# Nanobody variants against a GIY-YIG domain-containing protein

The target, a GIY-YIG domain-containing protein from Pseudomonadota: MWHLYLLECKGGAYYAGITNNLDARFKAHLDGKGAKFTRANPPLKVLVSKQYANRSEASIAEAQLKRLPRSEKLAFFER

The starting nanobody: QWQLVESGGGLVQAGGSLRLSCTASGFSIRPSAMGWYRQTAGNEREWVAFINTRGGTNYADSVKGRFTISRDNAKNTVYLQMNSLKPEDTAVYYCAAIRVSSGRLETYWGQGTPVTVSS

Here is the predicted structure of the unmutated complex.
Amino acid sequence: MWHLYLLECKGGAYYAGITNNLDARFKAHLDGKGAKFTRANPPLKVLVSKQYANRSEASIAEAQLKRLPRSEKLAFFER
Amino acid sequence: QWQLVESGGGLVQAGGSLRLSCTASGFSIRPSAMGWYRQTAGNEREWVAFINTRGGTNYADSVKGRFTISRDNAKNTVYLQMNSLKPEDTAVYYCAAIRVSSGRLETYWGQGTPVTVSS
Repeated sequence: MWHLYLLECKGGAYYAGITNNLDARFKAHLDGKGAKFTRANPPLKVLVSKQYANRSEASIAEAQLKRLPRSEKLAFFER
Repeated sequence: QWQLVESGGGLVQAGGSLRLSCTASGFSIRPSAMGWYRQTAGNEREWVAFINTRGGTNYADSVKGRFTISRDNAKNTVYLQMNSLKPEDTAVYYCAAIRVSSGRLETYWGQGTPVTVSS
């Protein structure tokens, strides 16, 4: 089971990623071990997440999400 | 009951210093990232400083070089040392704990401690 997720980080910045274990991934972000972006821009909350059947489908969705302007990213998860 | 209680606020002249404390009861801050926020009347809370579970820190541009966040997990307490205070730093300061719970990040808030910086 794979998830696409969207974080709100410091300064209102958004960070998107995929994972097969939300709790472990979010803990890594809080520990400063997640990504360069979230080390510099700490995660403050999870805005939304969505399940996908496998990594390939989650990766495709992640790529699509990252192309969208910020104002459209939340609406993506309602599709 | 799980609580965060801020203390150390008050009235100070511009250029002065204050040290805020935030102590958790009912839970350990060790697995939590900790932050300080501030709020003026009629406005949303503004993020000020963040410290991760491993001690790494981040600051808002408006406070860099003047404010320092630190944590003491043994005392279950996080601190905000505020130096070179300016009138625009006047706000109610809130402590926050951010932790993972069941696929989410949950934020616990303190009650706030007022800080007034007079010119």

The site on the target comprised helical residues (Leu22, Asp23, Phe26, Lys27, Leu30, Asp31, Arg39, Ala40), loop residues (Gly32, Lys33, Pro42, Pro43) and strand residues (Lys10, Leu44, Lys45, Val46). Numbering is sequential along each chain and follows no antibody scheme.

The nanobody's CDR2 loop initially met target Asp31, Lys33, Arg39 and Pro42, while its framework Trp47 rested against target Lys10. Its CDR3 loop reached target Asp23 and covered a largely hydrophobic surface around target Phe26, Leu30 and Val46.

Each variant was made by editing the running best, the top-ranked nanobody up to that point. All structures and binding outcomes were computed rather than measured, so they may be mistaken.

## Variant 1: F50L and G103K

With F50L in CDR2 and G103K in CDR3, predicted binding was stronger. Leu50 lay against target Pro42, as phenylalanine had. Lys103 kept glycine's backbone hydrogen bond to target Asp23 and added contact with target Leu22. Either edit could have supplied the gain, and both entered the running best.

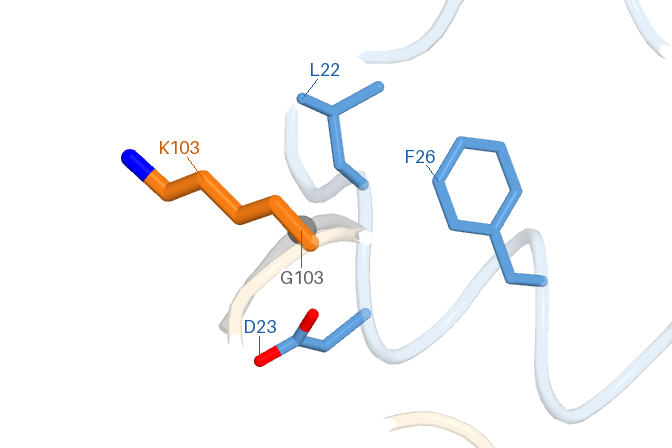
G103K beside target Leu22, Asp23 and Phe26, with old side chains in gray, new ones in orange and target residues in blue. Here and below, any dashes link polar atoms that lie close in one sampled model; only those that persist from model to model count as bonds in the text.

## Variant 2: T53H

The CDR2 edit T53H made the nanobody far less likely to bind, by the model. Thr53 had formed a hydrogen bond with target Asp31, and the histidine variant could not be placed reliably. Histidine can also form hydrogen bonds, but its ring may have been too bulky for the geometry that threonine satisfied. Thr53 stayed.

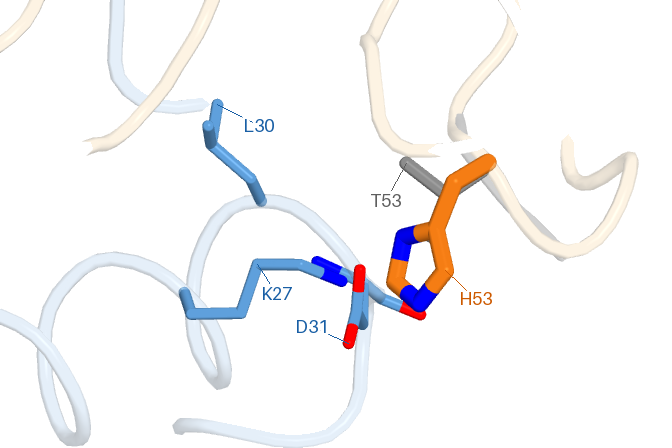
T53H laid onto the earlier design's pose, near target Lys27, Leu30 and Asp31.

## Variant 3: I98T and K103G

Pairing I98T with K103G in CDR3 was expected to hurt. Thr98, like isoleucine, only grazed target Leu30 and Leu44. Gly103 held the backbone hydrogen bond to target Asp23 but gave up contact with target Leu22. Elsewhere, binder Asn58 lost a hydrogen bond to the backbone of target Ala40, and binder Leu105 parted from target Leu44. These scattered losses may have added up, and neither edit was kept.

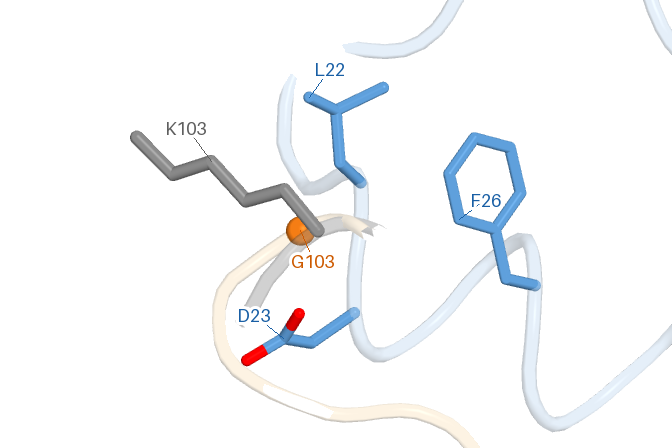
K103G with target Leu22, Asp23 and Phe26.

## Variant 4: S102G and R104Q

The variant carrying S102G and R104Q in CDR3 was inferior by the score. Binder position 102 remained at the fringe of target Asp23. Gln104 settled against target Val46, whereas arginine had only brushed target Phe26 and Val46. The contacts did not explain the decline, and the running best stood.

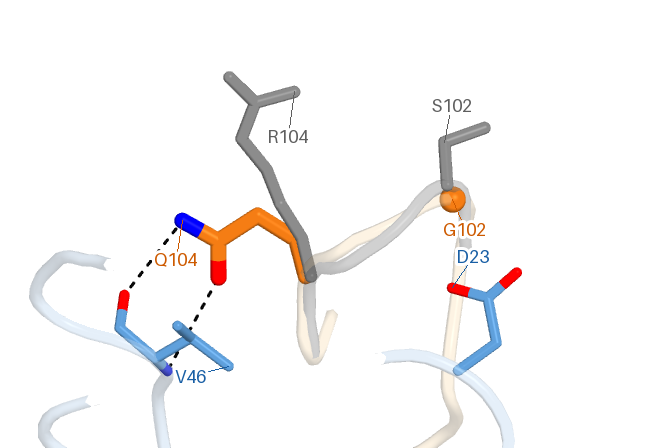
R104Q and S102G near target Asp23 and Val46.

## Variant 5: N52R and V100I

N52R in CDR2 and V100I in CDR3 together left predicted binding much weaker. Asn52 had touched target Asp31, and Val100 had nestled among target Asp23, Phe26 and Lys27. With both side chains enlarged, no dependable binding arrangement emerged. Crowding at either position was plausible, even though arginine might seem a natural partner for aspartate. Both edits were dropped.

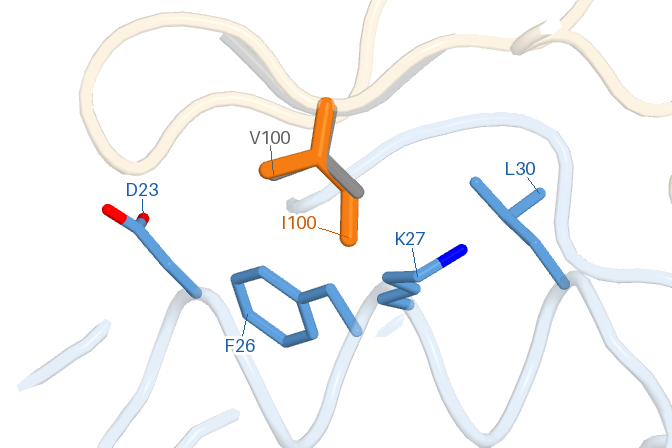
V100I among target Asp23, Phe26, Lys27 and Leu30.

## Variant 6: V100I

On its own, V100I was expected to hurt greatly. Isoleucine is just one methylene group larger than valine, yet the fit against target Asp23, Phe26 and Lys27 gave way to an uncertain placement of the nanobody. This suggested that valine already filled the available space on the helix. Val100 was retained.

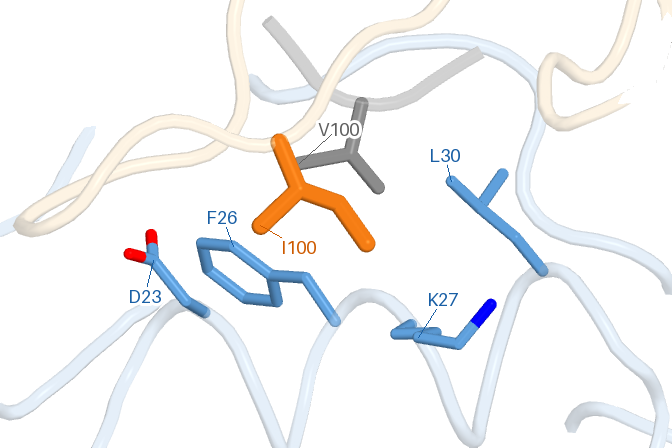
V100I with target Asp23, Phe26, Lys27 and Leu30.

## Variant 7: N52P

N52P produced a variant that was far inferior by the score. Asn52 had leaned on target Asp31, but with proline the complex was too uncertain to interpret. Proline removes the polar side-chain amide and restricts the backbone, either of which could have disturbed CDR2. The edit was discarded.

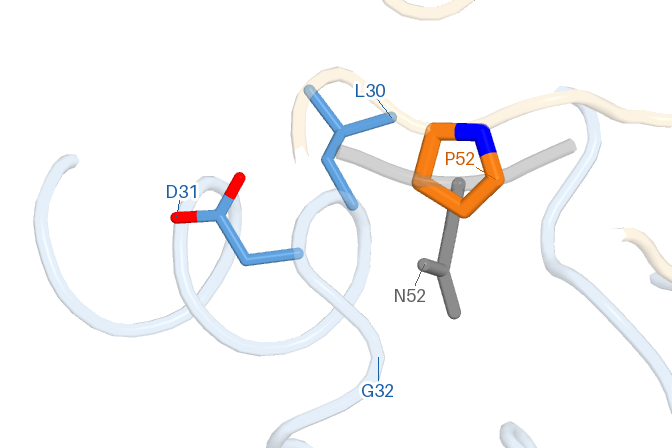
N52P beside target Leu30, Asp31 and Gly32.

## Variant 8: A33D and L50D

With A33D in CDR1 and L50D in CDR2, the model rated the nanobody much less likely to bind. Binder Ala33 had skimmed target Leu30, and Leu50 had rested on target Pro42. The variant had no trustworthy placement. Burying carboxylates beside nonpolar residues is costly, which offered a likely reason without showing which edit mattered more. Neither was carried forward.

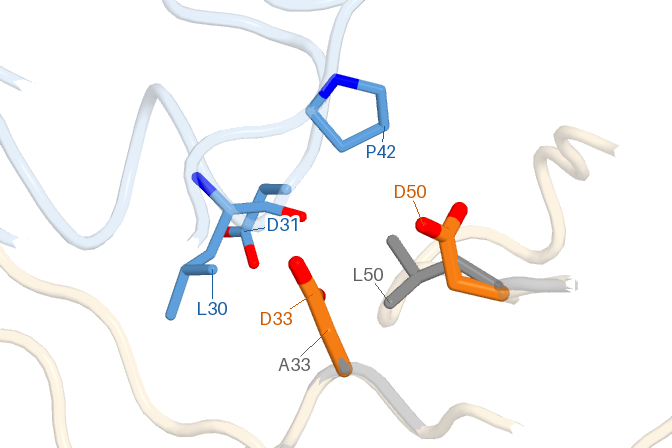
L50D and A33D superimposed on the earlier design's pose, with target Leu30, Asp31 and Pro42.

## Variant 9: N58L and S102G

Combining N58L in CDR2 with S102G in CDR3 made predicted binding far weaker. Asn58 had contacted target Pro42 and hydrogen-bonded to the backbone of target Ala40, while Ser102 scarcely reached target Asp23. The new contacts could not be assigned with confidence. Leucine's side chain cannot form that hydrogen bond, though glycine may also have loosened CDR3. The running best was unchanged.

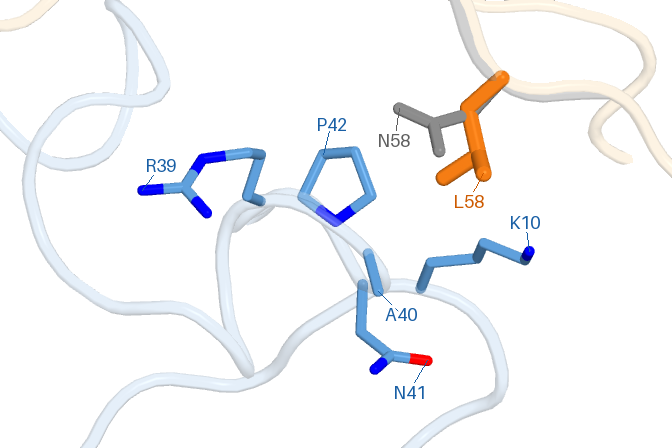
N58L laid onto the earlier design's pose, near target Lys10, Arg39, Ala40, Asn41 and Pro42.

## Variant 10: R104T

The CDR3 edit R104T was expected to help. Arginine had made only glancing contact with target Phe26 and Val46, and threonine was similarly peripheral to those residues and target Asp23. Binder Ile98 closed onto target Leu44, but binder Leu105 drew back from it, and binder Asn52 eased away from target Asp31. Framework Lys64 also approached the like-charged target Lys10.

These mixed shifts gave no clear explanation, although a compact, beta-branched residue may have suited the loop's shape. Thr104 joined the running best.

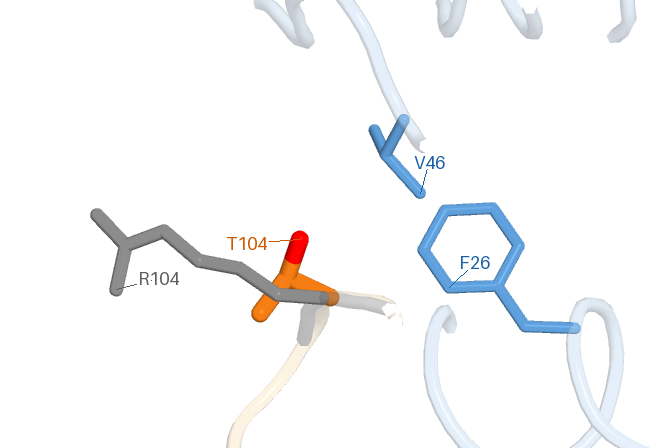
R104T near target Phe26 and Val46.

## Variant 11: R54K and V100G

R54K in CDR2 with V100G in CDR3 was greatly inferior by the score. Arg54 had lain along target Asp31 and Lys33, and Val100 against target Asp23, Phe26 and Lys27. The model found no convincing complex for the variant. Lysine preserved the positive charge while glycine removed a packing side chain, making V100G the likelier, though unproven, cause. Both edits were set aside.

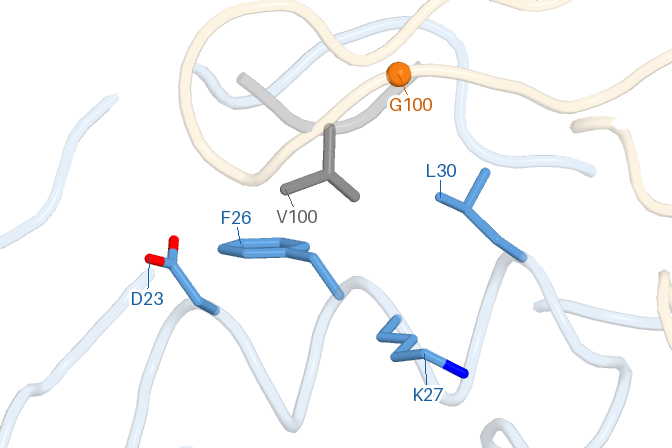
V100G with target Asp23, Phe26, Lys27 and Leu30.

## Variant 12: I98T and S102R

After I98T and S102R, predicted binding was about the same. Thr98 contacted target Leu30 as well as isoleucine's partner, target Leu44, while Arg102 hardly touched target Asp23, much like serine. Binder Asn52, Thr53 and Leu105 gained contacts with target Asp31, Leu30 and Phe26, respectively. Binder Asn58 left target Pro42, and binder Lys64 moved away from target Lys10. Both edited positions seemed fairly tolerant, but the running best stayed as it was.

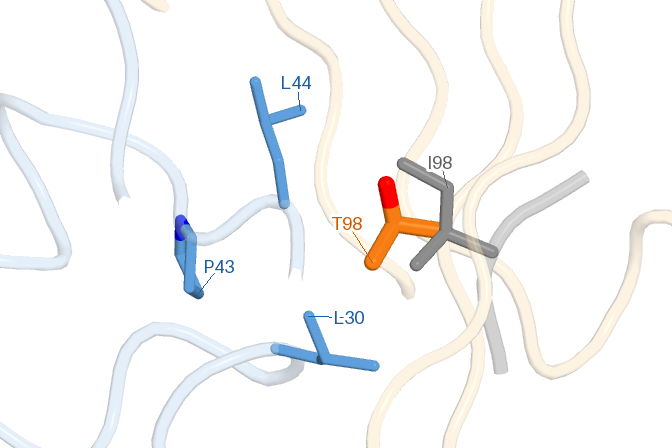
I98T beside target Leu30, Pro43 and Leu44.

## Variant 13: V100P and T104N

The CDR3 pair V100P and T104N made binding far less likely, by the model. Pro100 touched target Leu30 in place of valine's partners, target Asp23, Phe26 and Lys27. Asn104, like threonine, only skirted target Asp23, Phe26 and Val46, and binder Leu105 gained contact with target Phe26. Losing valine's fit seemed the main cost, although the edits were not tested separately. Neither was kept.

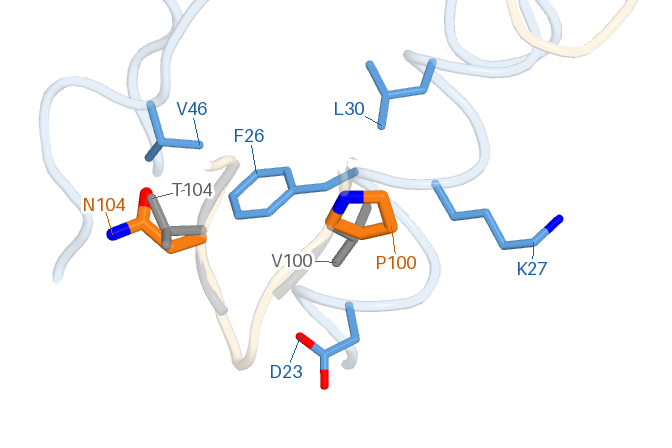
V100P and T104N with target Asp23, Phe26, Lys27, Leu30 and Val46.

## Variant 14: K103M

K103M was expected to hurt substantially. Lys103 had contacted target Leu22 and made a backbone hydrogen bond to target Asp23, whereas the methionine variant had no reliable bound position. In principle, methionine could have supplied both interactions, so the old contacts did not account for the result. Lys103 remained in the running best.

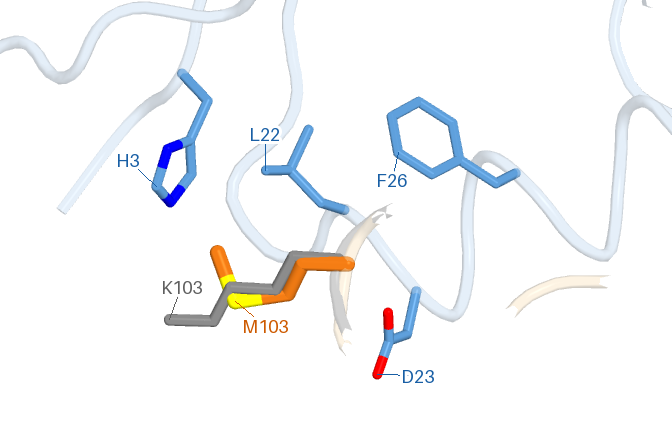
K103M near target His3, Leu22, Asp23 and Phe26.

## Variant 15: N52M

With N52M, predicted binding was much weaker. In the running best, Asn52 only brushed target Leu30, Asp31 and Gly32, yet replacing it left the complex poorly defined. Together with N52P, this suggested that the short, polar asparagine helped shape CDR2 or fitted a confined space, even when its direct contact was light. Asn52 was retained.

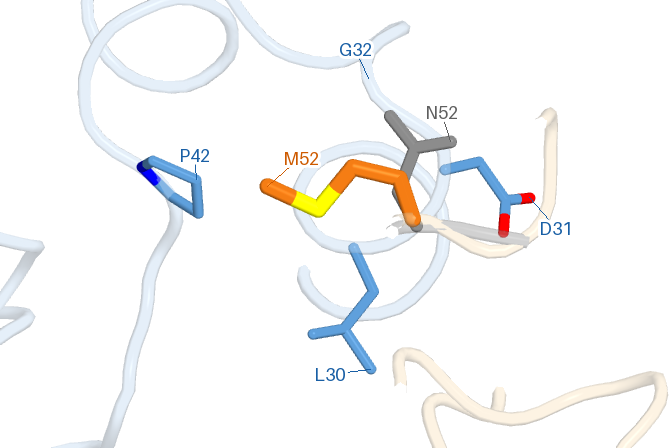
N52M overlaid on the earlier design's pose, with target Leu30, Asp31, Gly32 and Pro42.

## Variant 16: S102Y and K103G

S102Y together with K103G was superior by the score. Tyr102 made only marginal contact with target Asp23, as serine had. Gly103 preserved the backbone hydrogen bond to that aspartate and lost lysine's contact with target Leu22, so no new interaction explained the gain.

K103G had also appeared in the inferior variant 3, which suggested that the tyrosine or the surrounding loop context mattered. Both edits passed into the running best.

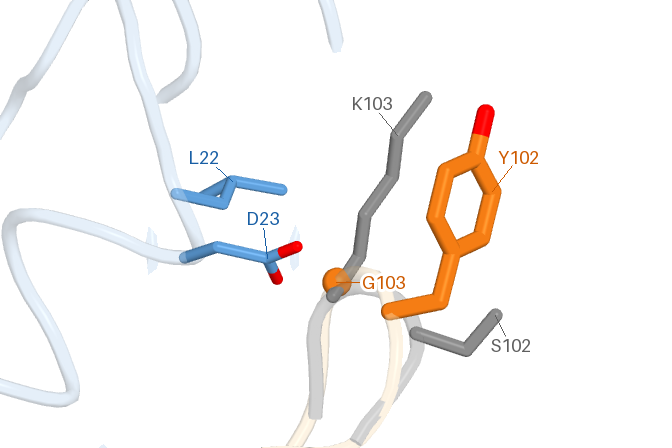
K103G and S102Y beside target Leu22 and Asp23.

## Variant 17: N52Y and R54W

Introducing N52Y and R54W into CDR2 left the nanobody much less likely to bind, by the model. Tyr52 pressed against target Leu30, Asp31 and Gly32, which asparagine had merely grazed. Trp54 kept arginine's contacts with target Asp31 and Lys33, removed the like-charge pairing with that lysine, and hydrogen-bonded to the aspartate's backbone.

Binder Trp47 and Ile98 gained contacts with target Pro42 and Leu30, respectively, and binder Thr107 hydrogen-bonded to the backbone of target Leu44, while binder Asn58 lost target Pro42. The apparently richer interface did not explain the outcome, though the large rings may have strained CDR2. Both edits were dropped.

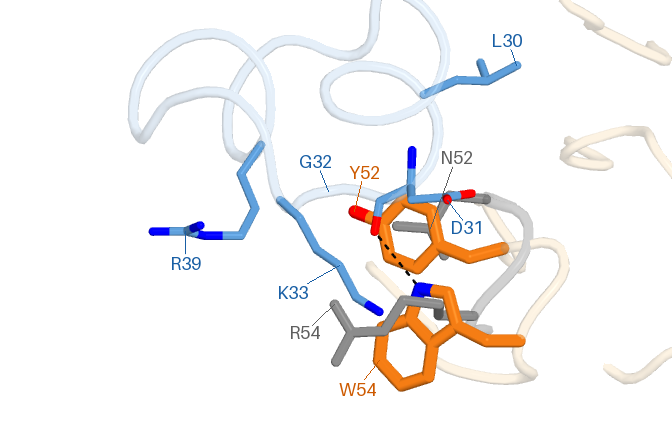
R54W and N52Y with target Leu30, Asp31, Gly32, Lys33 and Arg39.

## Variant 18: L50G

L50G made predicted binding far weaker. Leu50 had covered target Pro42, but glycine made no lasting contact with the target, and binder Asn58 also came off that proline. Binder Asn52 regained target Asp31, and hydrogen bonds formed from the binder's Thr53 backbone and Thr107 to the target backbone at Leu30 and Leu44, respectively. These apparently could not replace the lost hydrophobic packing, and Leu50 stayed.

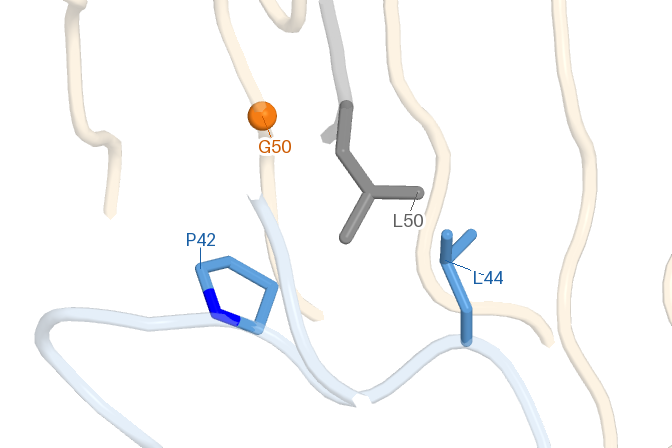
L50G near target Pro42 and Leu44.

## Variant 19: N52F and L105I

N52F in CDR2 and L105I in CDR3 were jointly expected to hurt severely. Asn52 had lightly touched target Leu30, Asp31 and Gly32, while Leu105 had fitted against target Leu30, Lys45 and Val46. The variant could not be positioned with confidence. A poor fit for phenylalanine would agree with the other replacements of Asn52, so the effect of isoleucine's different branching remained unknown. Neither edit was adopted.

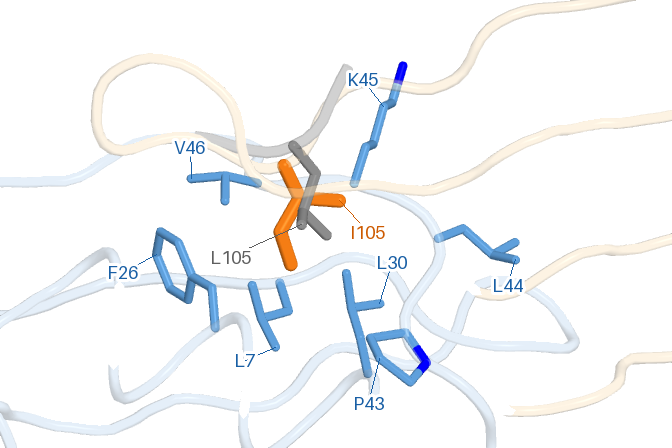
L105I among target Leu7, Phe26, Leu30, Pro43, Leu44, Lys45 and Val46.

## The overall best design

Variant 16 was the overall best, with predicted binding far stronger than the start's and a moderately confident modelled interface. It carried F50L, S102Y and R104T, with position 103 back at its original glycine.

Its sequence: QWQLVESGGGLVQAGGSLRLSCTASGFSIRPSAMGWYRQTAGNEREWVALINTRGGTNYADSVKGRFTISRDNAKNTVYLQMNSLKPEDTAVYYCAAIRVSYGTLETYWGQGTPVTVSS

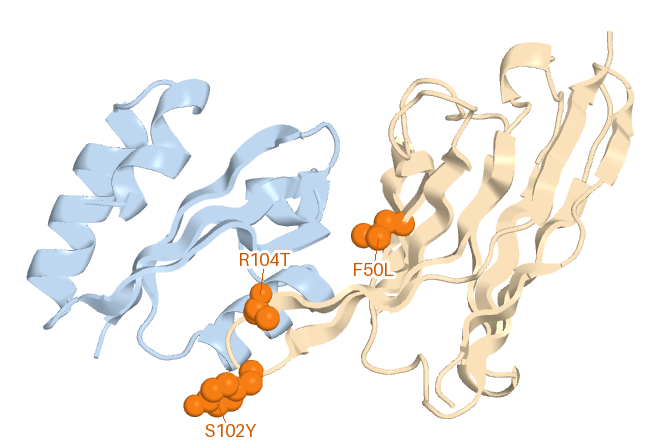
The whole final complex, with the target in pale blue, the binder in pale orange and side chains that differ from the start as orange spheres.

## What this target wants from a binder

In CDR3, the predictions favored closely fitted aliphatic side chains: Val100 against target Asp23, Phe26 and Lys27, and Leu105 against target Leu30, Lys45 and Val46. Binder Ile98 covered target Leu44 but seemed less exacting. The backbone at binder position 103 hydrogen-bonded to target Asp23, and the preferred stretch there was Tyr102, Gly103 and Thr104, despite little side-chain contact.

In CDR2, they favored a hydrophobic residue such as Leu50 on target Pro42, with Asn58 alongside. Near target Asp31 they favored the small, polar Asn52 and the hydrogen-bonding Thr53, with Arg54 reaching across to target Lys33. The evidence for binder positions 54, 58, 98, 102 and 105 came only from paired edits.

The predictions argued against replacing binder Asn52 or Val100, putting histidine at 53 or methionine at 103, removing the side chain at 50, or placing aspartates together at 33 and 50. They favored preserving a close fit over adding bulk, even when the bulk brought more contacts.